The target is the hemoglobin-like flavoprotein fused to a Roadblock/LC7 domain from Methylacidiphilum.

Target sequence (possibly a single domain of the protein): MTQERIKLIQKSWLYVMDKADEAGRLFYKRLFEVEPNVRSLFKENIEKQGKKLIDVINWIVLNLQDIDTVFGGAKELARRHVRYGVQVEHYPLVGHTLIWTLGNIIGKEWTKELEQAWTEAYEALSQVMIEEHKKGQ

Starting minibinder sequence: SRDELYRAVRRAAIRSYDAYERAARESEDPEEIERLARDFENVYKALQRILRRLRGESGFEALLEEQ

Predicted complex (target, then binder):
């Protein structure tokens, strides 16, 4: 991740935060449309789950300059996901759903470069999480 | 109000990013580019603190406990 891409992600997140509640709802609506079977993994209502998702992403985005801290948090999250019954194949599903959601929320400011920056960030995080997930099995 | 403060700091963050981006394209002074990058990072962190108060967040560990 270049510093330029990190700042681009951070700037783009400002647009998402104006629509945080909408982004959280849109993410889970889409996720359950694409894969209804994952709904049973979530104990909270969609409003609360959406807020938790946005808050976690917000923490990640804030700390992208300190990638070791972000990876440490991702490992903790992956270990919790194992206890919740999350499977390895869920990580690509979440990634595609997230990128789709960001594009819809950001709208006209969504560019190919921005998509590539978010995709690179998610793929790096998900690789760390999948590796940690496999250790906890 | 806190909403007005949030929006004002958000506009400042956007302006700070734009100054950084322009310097990254046009400036021949690496120290200016780095200073502007740090300015954006600092405004961005201030914005995040305001947002956490608006949403009632505590810390990353608390977020994990509620997953």
């Amino acid at each position: 991740m270049t510093q330029e891409r990190i700042k681009l992600i951070q700037k783009s997140w400002l647009y998402v935060m104006d629509k945080a509640d909408e982004a959280g709802r849109l993410f889970y609506k889409r996720l359950f449309e694409v894969e209804p079977n994952v709904r049973s993994l979530f104990k909270e209502n969609i409003e609360k789950q959406g807020k938790k998702l946005i808050d976690v992403i917000n923490w990640i985005v804030l700390n992208l300059q300190d990638i070791d801290t972000v990876f440490g948090g991702a490992k903790e999250l992956a270990r919790r996901h194992v206890r919740y019954g999350v499977q390895v194949e869920h990580y690509p599903l979440v990634g595609h759903t997230l990128i789709w959601t960001l594009g819809n929320i950001i709208g006209k400011e969504w560019t190919k470069e921005l998509e590539q920056a978010w995709t690179e960030a998610y793929e790096a995080l998900s690789q760390v999480m999948i590796e940690e997930h496999k250790k906890g099995q | 109000s806190r909403d007005e403060l949030y929006r004002a700091v958000r506009r400042a963050a956007i302006r700070s990013y734009d100054a950084y981006e322009r310097a990254a394209r046009e400036s021949e002074d690496p120290e200016e580019i780095e200073r502007l990058a740090r300015d954006f990072e600092n405004v961005y962190k201030a914005l995040q603190r305001i947002l956490r108060r608006l949403r009632g967040e505590s810390g990353f560990e608390a977020l994990l406990e509620e997953q």

All structures and binding outcomes here are computed predictions, not measurements.

## Trial 1: V9L and E57I

With V9L in binder helix 1 and E57I in the loop after helix 2, the design outperforms the starting sequence in silico. Neither valine nor leucine at position 9 keeps a contact with the target. Glu57 has none either, but Ile57 rests against target Asp55 and Asn58, and binder Arg55 now reaches target Met17. Replacing an acid near Asp55 with a side chain that can pack probably helps, though neither mutation is tested alone. Both are carried forward as the baseline.

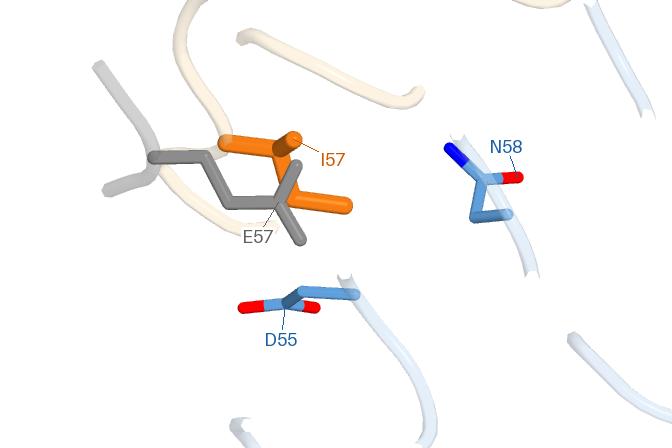
E57I beside target Asp55 and Asn58, with the old side chain in gray, the new one in orange and target residues in blue. These views use one predicted model apiece and draw its polar contacts as dashes; the discussion ignores those that don't recur across predictions.

## Trial 2: Q48V and F60W

Q48V in helix 2 and F60W in helix 3 come out behind the baseline in the prediction. Val48 keeps the contact with target Leu62 but has no amide to replace glutamine's hydrogen bond to Asn58. Trp60 touches target Trp59, Gly73 and Leu77, as phenylalanine does, and adds Val56. Binder Tyr44 also loses its hydrogen bond to the backbone of target Gln10, so the extra packing may not repay the lost polar contacts.

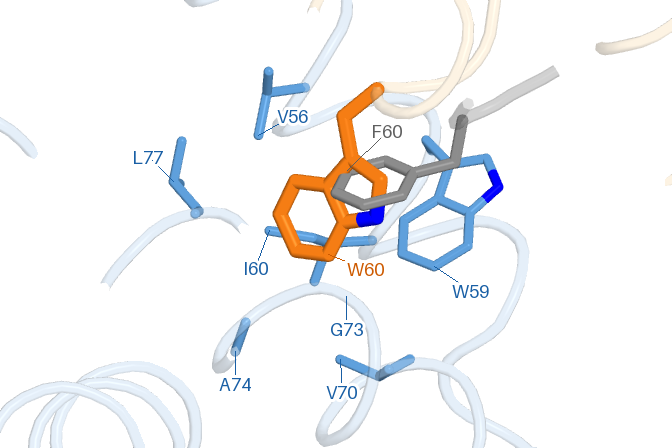
F60W among target residues including Val56, Trp59, Gly73 and Leu77.

## Trial 3: F40Y and L63P

Pairing F40Y in helix 2 with L63P in helix 3 is predicted to be highly damaging. Phe40 lies against target Lys7 and Gln10; Tyr40 gives up Gln10 and hydrogen-bonds to the backbone of Lys7 and Lys11. Binder position 63 moves from target Asp55 to Val56. Proline lacks the backbone NH used in helical hydrogen bonds and may weaken helix 3, but either mutation could be responsible.

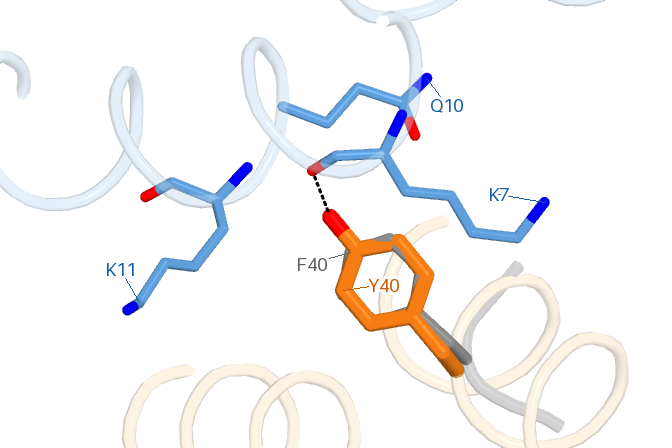
F40Y next to target Lys7, Gln10 and Lys11.

## Trial 4: Q48R and F60L

Q48R and F60L make the design less likely to bind, by the model. Arg48 stays on target Leu62 without the hydrogen bond to Asn58. Leu60 reaches target Trp59 but no longer Gly73 or Leu77, suggesting that it fills this largely nonpolar patch less well than a phenyl ring. Binder Ile14 and Leu51 gain contacts, while Leu47, Arg55 and Ile57 lose some packing.

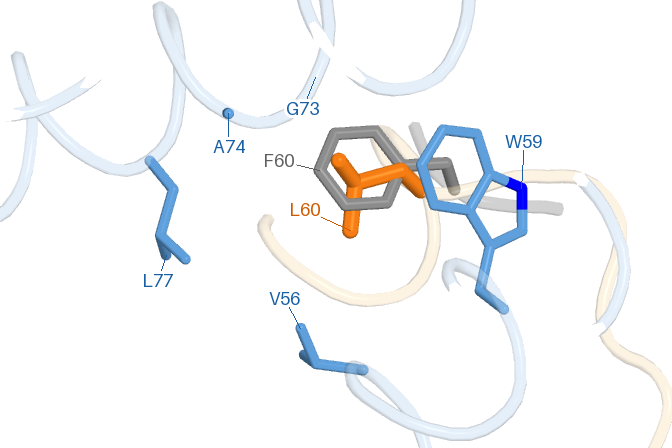
F60L with target Val56, Trp59, Gly73, Ala74 and Leu77.

## Trial 5: F40W and E41Q

When neighboring helix 2 residues receive F40W and E41Q, the modelled interface deteriorates. Trp40 extends its packing to target Lys11 and Leu14 and hydrogen-bonds to Gln10. Neutral Gln41 keeps target Gln65 but loses the packing and salt bridge with Lys7. Binder Tyr44's hydrogen bond and binder Arg55's salt bridge to target Asp55 also disappear, and these losses plausibly outweigh what the larger ring adds.

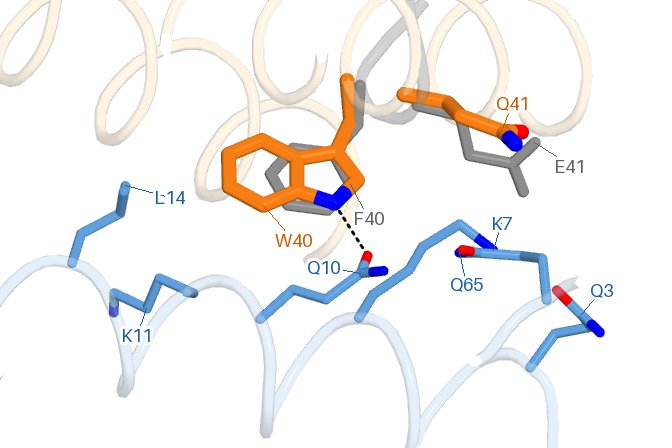
F40W and E41Q with target residues including Lys7, Gln10, Lys11, Leu14 and Gln65.

## Trial 6: Y6H and Q67Y

Y6H in helix 1, combined with Q67Y at the C-terminus, underperforms in silico. Tyr6 only grazes target Met17 and Asp18, and His6 holds no lasting contact. Gln67 brushes target Lys52 and Tyr84, whereas Tyr67 settles against Lys52 and Val56. Packing elsewhere is both gained and lost, and the contacts do not clearly explain the result.

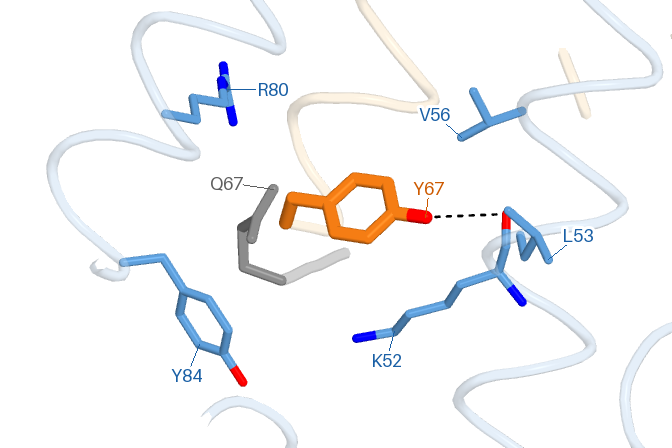
Q67Y near target Lys52, Leu53, Val56, Arg80 and Tyr84.

## Trial 7: Y44E and Q67K

Y44E in helix 2 and Q67K leave the design far less likely to bind, by the model. The variant cannot be placed reliably, so its contacts are unknown. In the baseline, Tyr44 lies across target Gln10, Leu14 and Leu62 and hydrogen-bonds to the Gln10 backbone, while Gln67 is only lightly engaged. Exchanging an aromatic ring for a charge beside these leucines seems the likelier cause.

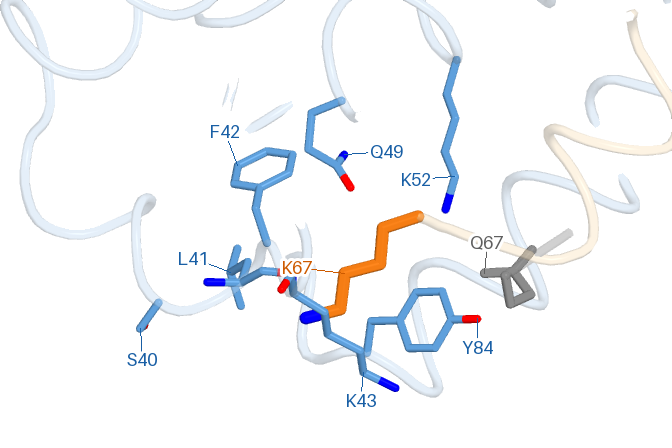
Q67K, with the variant laid onto the baseline's pose, near target residues including Lys43, Lys52 and Tyr84.

## Trial 8: E41K and E66K

The charge reversals E41K and E66K are together predicted to be damaging. Glu41 forms a salt bridge with target Lys7 and touches Gln65; Lys41 keeps neither, as might be expected of a positive charge facing another. In helix 3, Glu66 has a backbone hydrogen bond with target Lys52, which Lys66 merely skims. Both mutations bring lysine near lysine, so repulsion is a reasonable explanation.

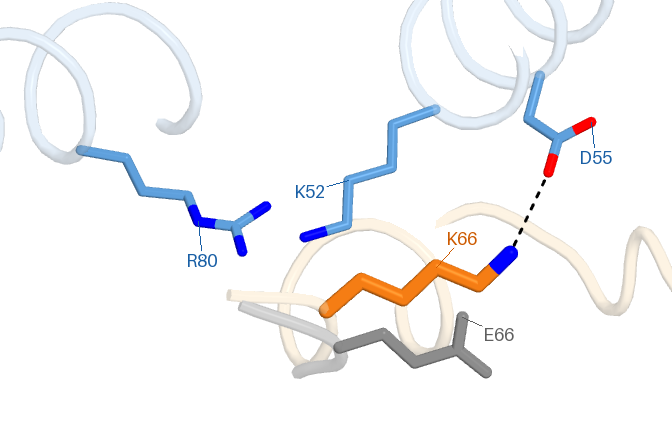
E66K with target Lys52, Asp55 and Arg80.

## Trial 9: R10I and F40Y

R10I in helix 1 plus F40Y comes out far behind in the prediction. Ile10 touches target Leu14 but forfeits arginine's packing and salt bridge with target Asp18. Tyr40 again trades packing against target Gln10 for backbone hydrogen bonds. Both designs containing Tyr40 fare very poorly, hinting that its hydroxyl is awkward to accommodate, although each has another plausible culprit.

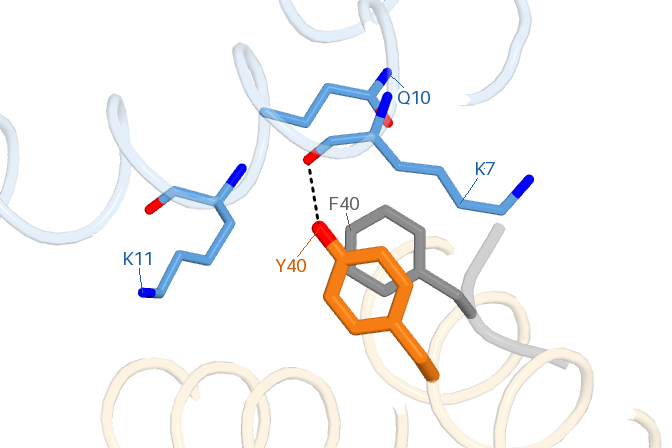
F40Y alongside target Lys7, Gln10 and Lys11.

## Trial 10: A37M and R55G

With A37M and R55G, both in helix 2, the modelled interface deteriorates sharply. Met37 makes fuller contact with target Lys7 than alanine does. Gly55 loses everything arginine provides: packing against target Met17, a backbone hydrogen bond with Lys51 and a salt bridge to Asp55. Removing a positive charge from beside Lys51 apparently does not compensate, and flexible glycine may also loosen the helix end.

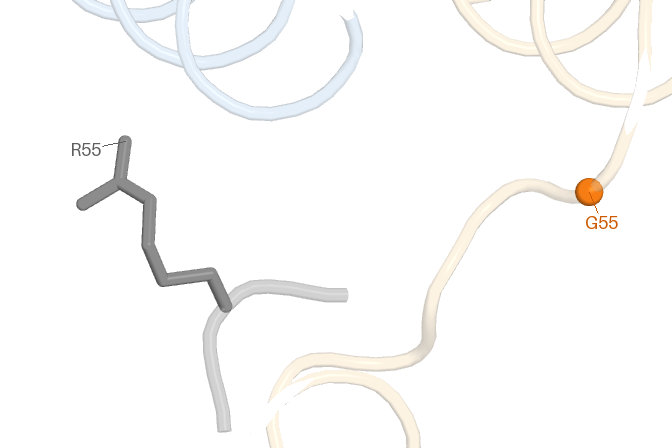
R55G, with the old binder laid onto the new pose and no target residue close enough to draw.

## Trial 11: Y20A and Q48Y

The design with Y20A in helix 1 and Q48Y underperforms badly in silico. It has no dependable pose from which to read new contacts. In the baseline, Tyr20 leans on target Lys7, and Gln48 engages target Asn58 and Leu62. Alanine probably leaves the lysine less covered, while a rigid tyrosine ring may fit poorly at position 48.

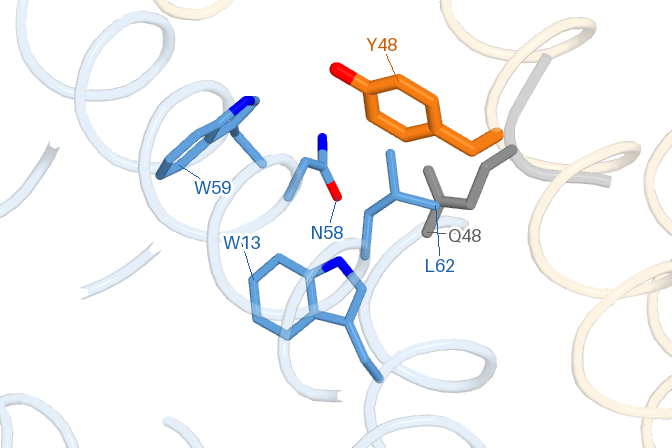
Q48Y with target Trp13, Asn58, Trp59 and Leu62.

## Trial 12: Y17I and F40W

Y17I in helix 1 and F40W make binding less likely, by the model. Ile17 retains target Lys7 and Lys11 but misses Leu8, which tyrosine reaches. Trp40 adds target Leu14 and a hydrogen bond to Gln10. As in trial 5, binder Tyr44 loses its hydrogen bond, suggesting that the bulky indole disturbs its neighbor. Binder Glu41 also lets go of Lys7, although new salt bridges join binder Glu21 to target Lys11 and binder Arg55 to target Asp21.

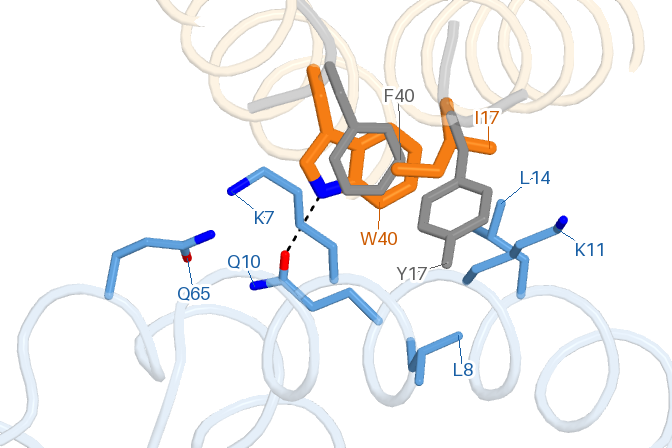
F40W and Y17I with target Lys7, Leu8, Gln10, Lys11, Leu14 and Gln65.

## Trial 13: E41P and R55P

Introducing E41P and R55P into helix 2 is predicted to be severely damaging. The salt bridges to target Lys7 and Asp55 vanish, leaving Pro41 just grazing Lys7 and Gln65, and Pro55 target Leu62 and Asn63. Between the prolines, binder Tyr44 loses its hydrogen bond, and Leu47 and Leu51 lose their packing against target Leu14 and Met17. Such widespread losses are consistent with a distorted helix.

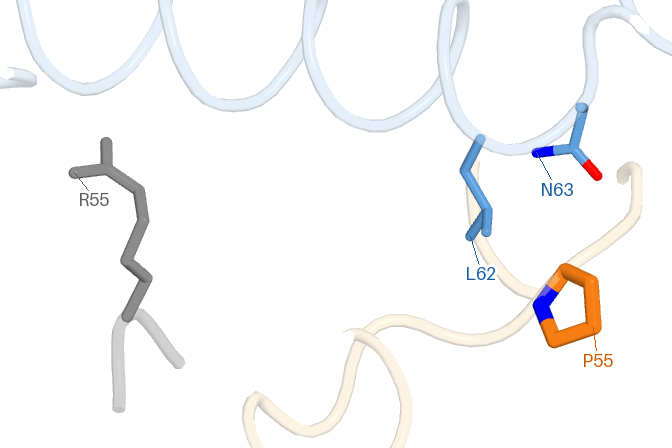
R55P, with the old binder laid onto the new pose, near target Leu62 and Asn63.

## Trial 14: Y17W and E41D

Y17W with E41D finishes far behind the baseline in the prediction. Trp17 touches target Lys7, Leu8 and Lys11, just as tyrosine does. The shorter Asp41 preserves the salt bridge to Lys7 but stops packing against it and target Gln65. Binder Asp18 also loses its salt bridge to Lys11. Side-chain length may matter alongside charge, though these modest changes only partly explain so large a drop.

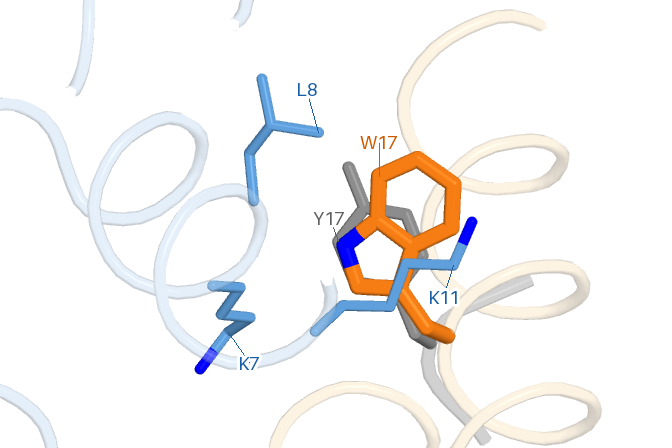
Y17W beside target Lys7, Leu8 and Lys11.

## Trial 15: Q48R and L51N

After Q48R and L51N in helix 2, the modelled interface deteriorates. Arg48 again keeps target Leu62 without the hydrogen bond to Asn58. Leu51 sits against target Met17, whereas polar Asn51, presumably a poorer partner for methionine, only brushes Met17 and Asn58. The pose shifts, with binder Leu47 leaving target Leu14 and binder Arg55 losing its Met17 packing and Asp55 salt bridge.

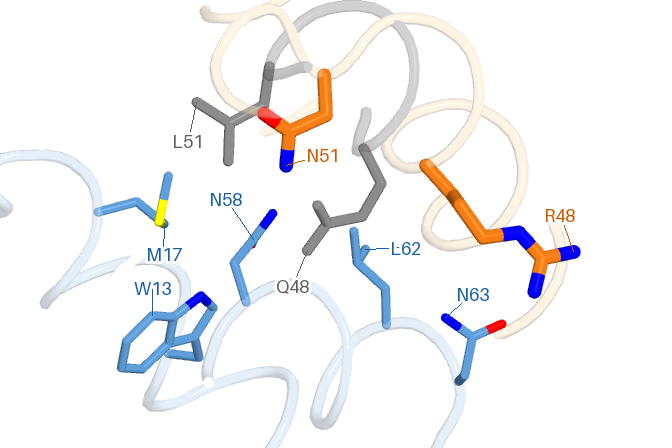
Q48R and L51N with target Trp13, Met17, Asn58, Leu62 and Asn63.

## Trial 16: Y20W and G59S

Y20W in helix 1 and G59S in the loop before helix 3 are together predicted to be advantageous. Trp20 keeps tyrosine's contact with target Lys7 and extends to Glu4, probably because its broader ring covers more of their aliphatic stems. Binder Ile14 and Arg55 gain packing against target Tyr15 and Asp55, respectively. Position 59 has no persistent target contact before or after, though serine might steady the loop. Either mutation could contribute, and both enter the baseline.

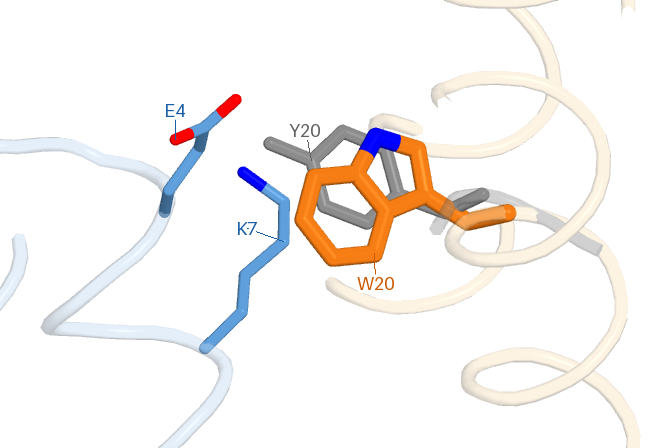
Y20W next to target Glu4 and Lys7.

## Trial 17: R10F and D18E

With R10F and D18E in helix 1, the design greatly underperforms the new baseline in silico. Phe10 spreads over target Leu14, Tyr15 and Asp18 but cannot replace arginine's salt bridge to that aspartate, which binder Arg7 now takes up. On the binder, Glu18 loses the original aspartate's bridge to target Lys11, and Glu41 loses its bridge to target Lys7. Added aromatic packing appears a poor exchange for these charge pairs.

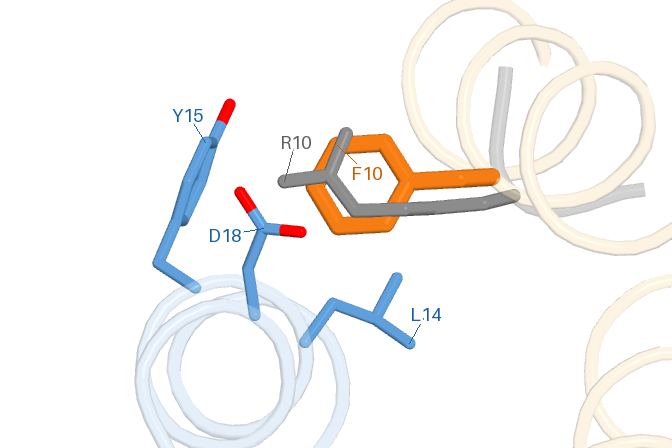
R10F with target Leu14, Tyr15 and Asp18.

## The final design

The best design comes from trial 16. It carries V9L, Y20W, E57I and G59S, and comes out far ahead of the start in the prediction, with a confidently modelled interface.

Final sequence: SRDELYRALRRAAIRSYDAWERAARESEDPEEIERLARDFENVYKALQRILRRLRGISSFEALLEEQ

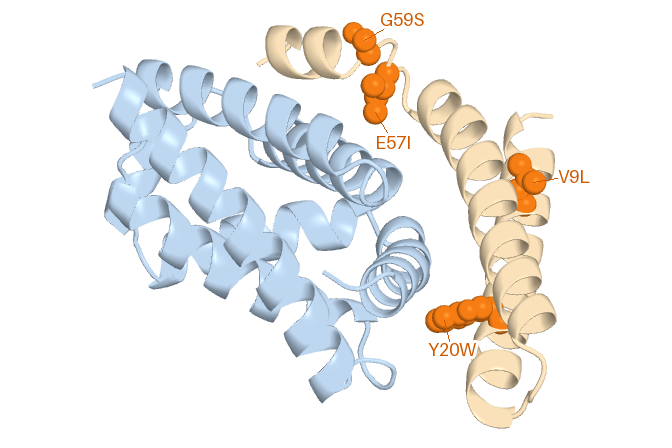
The whole final complex, with the target in pale blue, the binder in pale orange and side chains that differ from the start as orange spheres.

## What the target wants from a binder

Since all mutations come in pairs, preferences at single positions are inferences. The predictions favor aromatic side chains along the target's N-terminal helix: binder Tyr17, Trp20 and Phe40 around target Lys7, and binder Tyr44 spanning target Gln10, Leu14 and Leu62 with its hydrogen bond intact. They also favor complementary charges, pairing binder Arg10 with target Asp18, binder Asp18 with target Lys11, binder Glu41 with target Lys7, and binder Arg55 with target Asp55.

Nonpolar side chains carry much of the rest. Binder Ile14, Leu47 and Leu51 meet target Tyr15, Leu14 and Met17, respectively, and binder Ile57 covers target Asp55. In helix 3, Phe60 lies on target Trp59 and Gly73, supported by binder Leu63 and Leu64. Glutamine remains the preferred residue at binder position 48, beside target Leu62, although its hydrogen bond to Asn58 is absent from the final model.

The predictions disfavor proline or glycine in the contacting helices, lysines facing target lysines, an acid in place of Tyr44 and a small polar residue in place of Leu51. Designs with tyrosine or tryptophan at position 40, or leucine or tryptophan at position 60, all fall behind. Added packing looks most promising where it leaves the existing salt bridges in place, as at binder positions 20 and 57.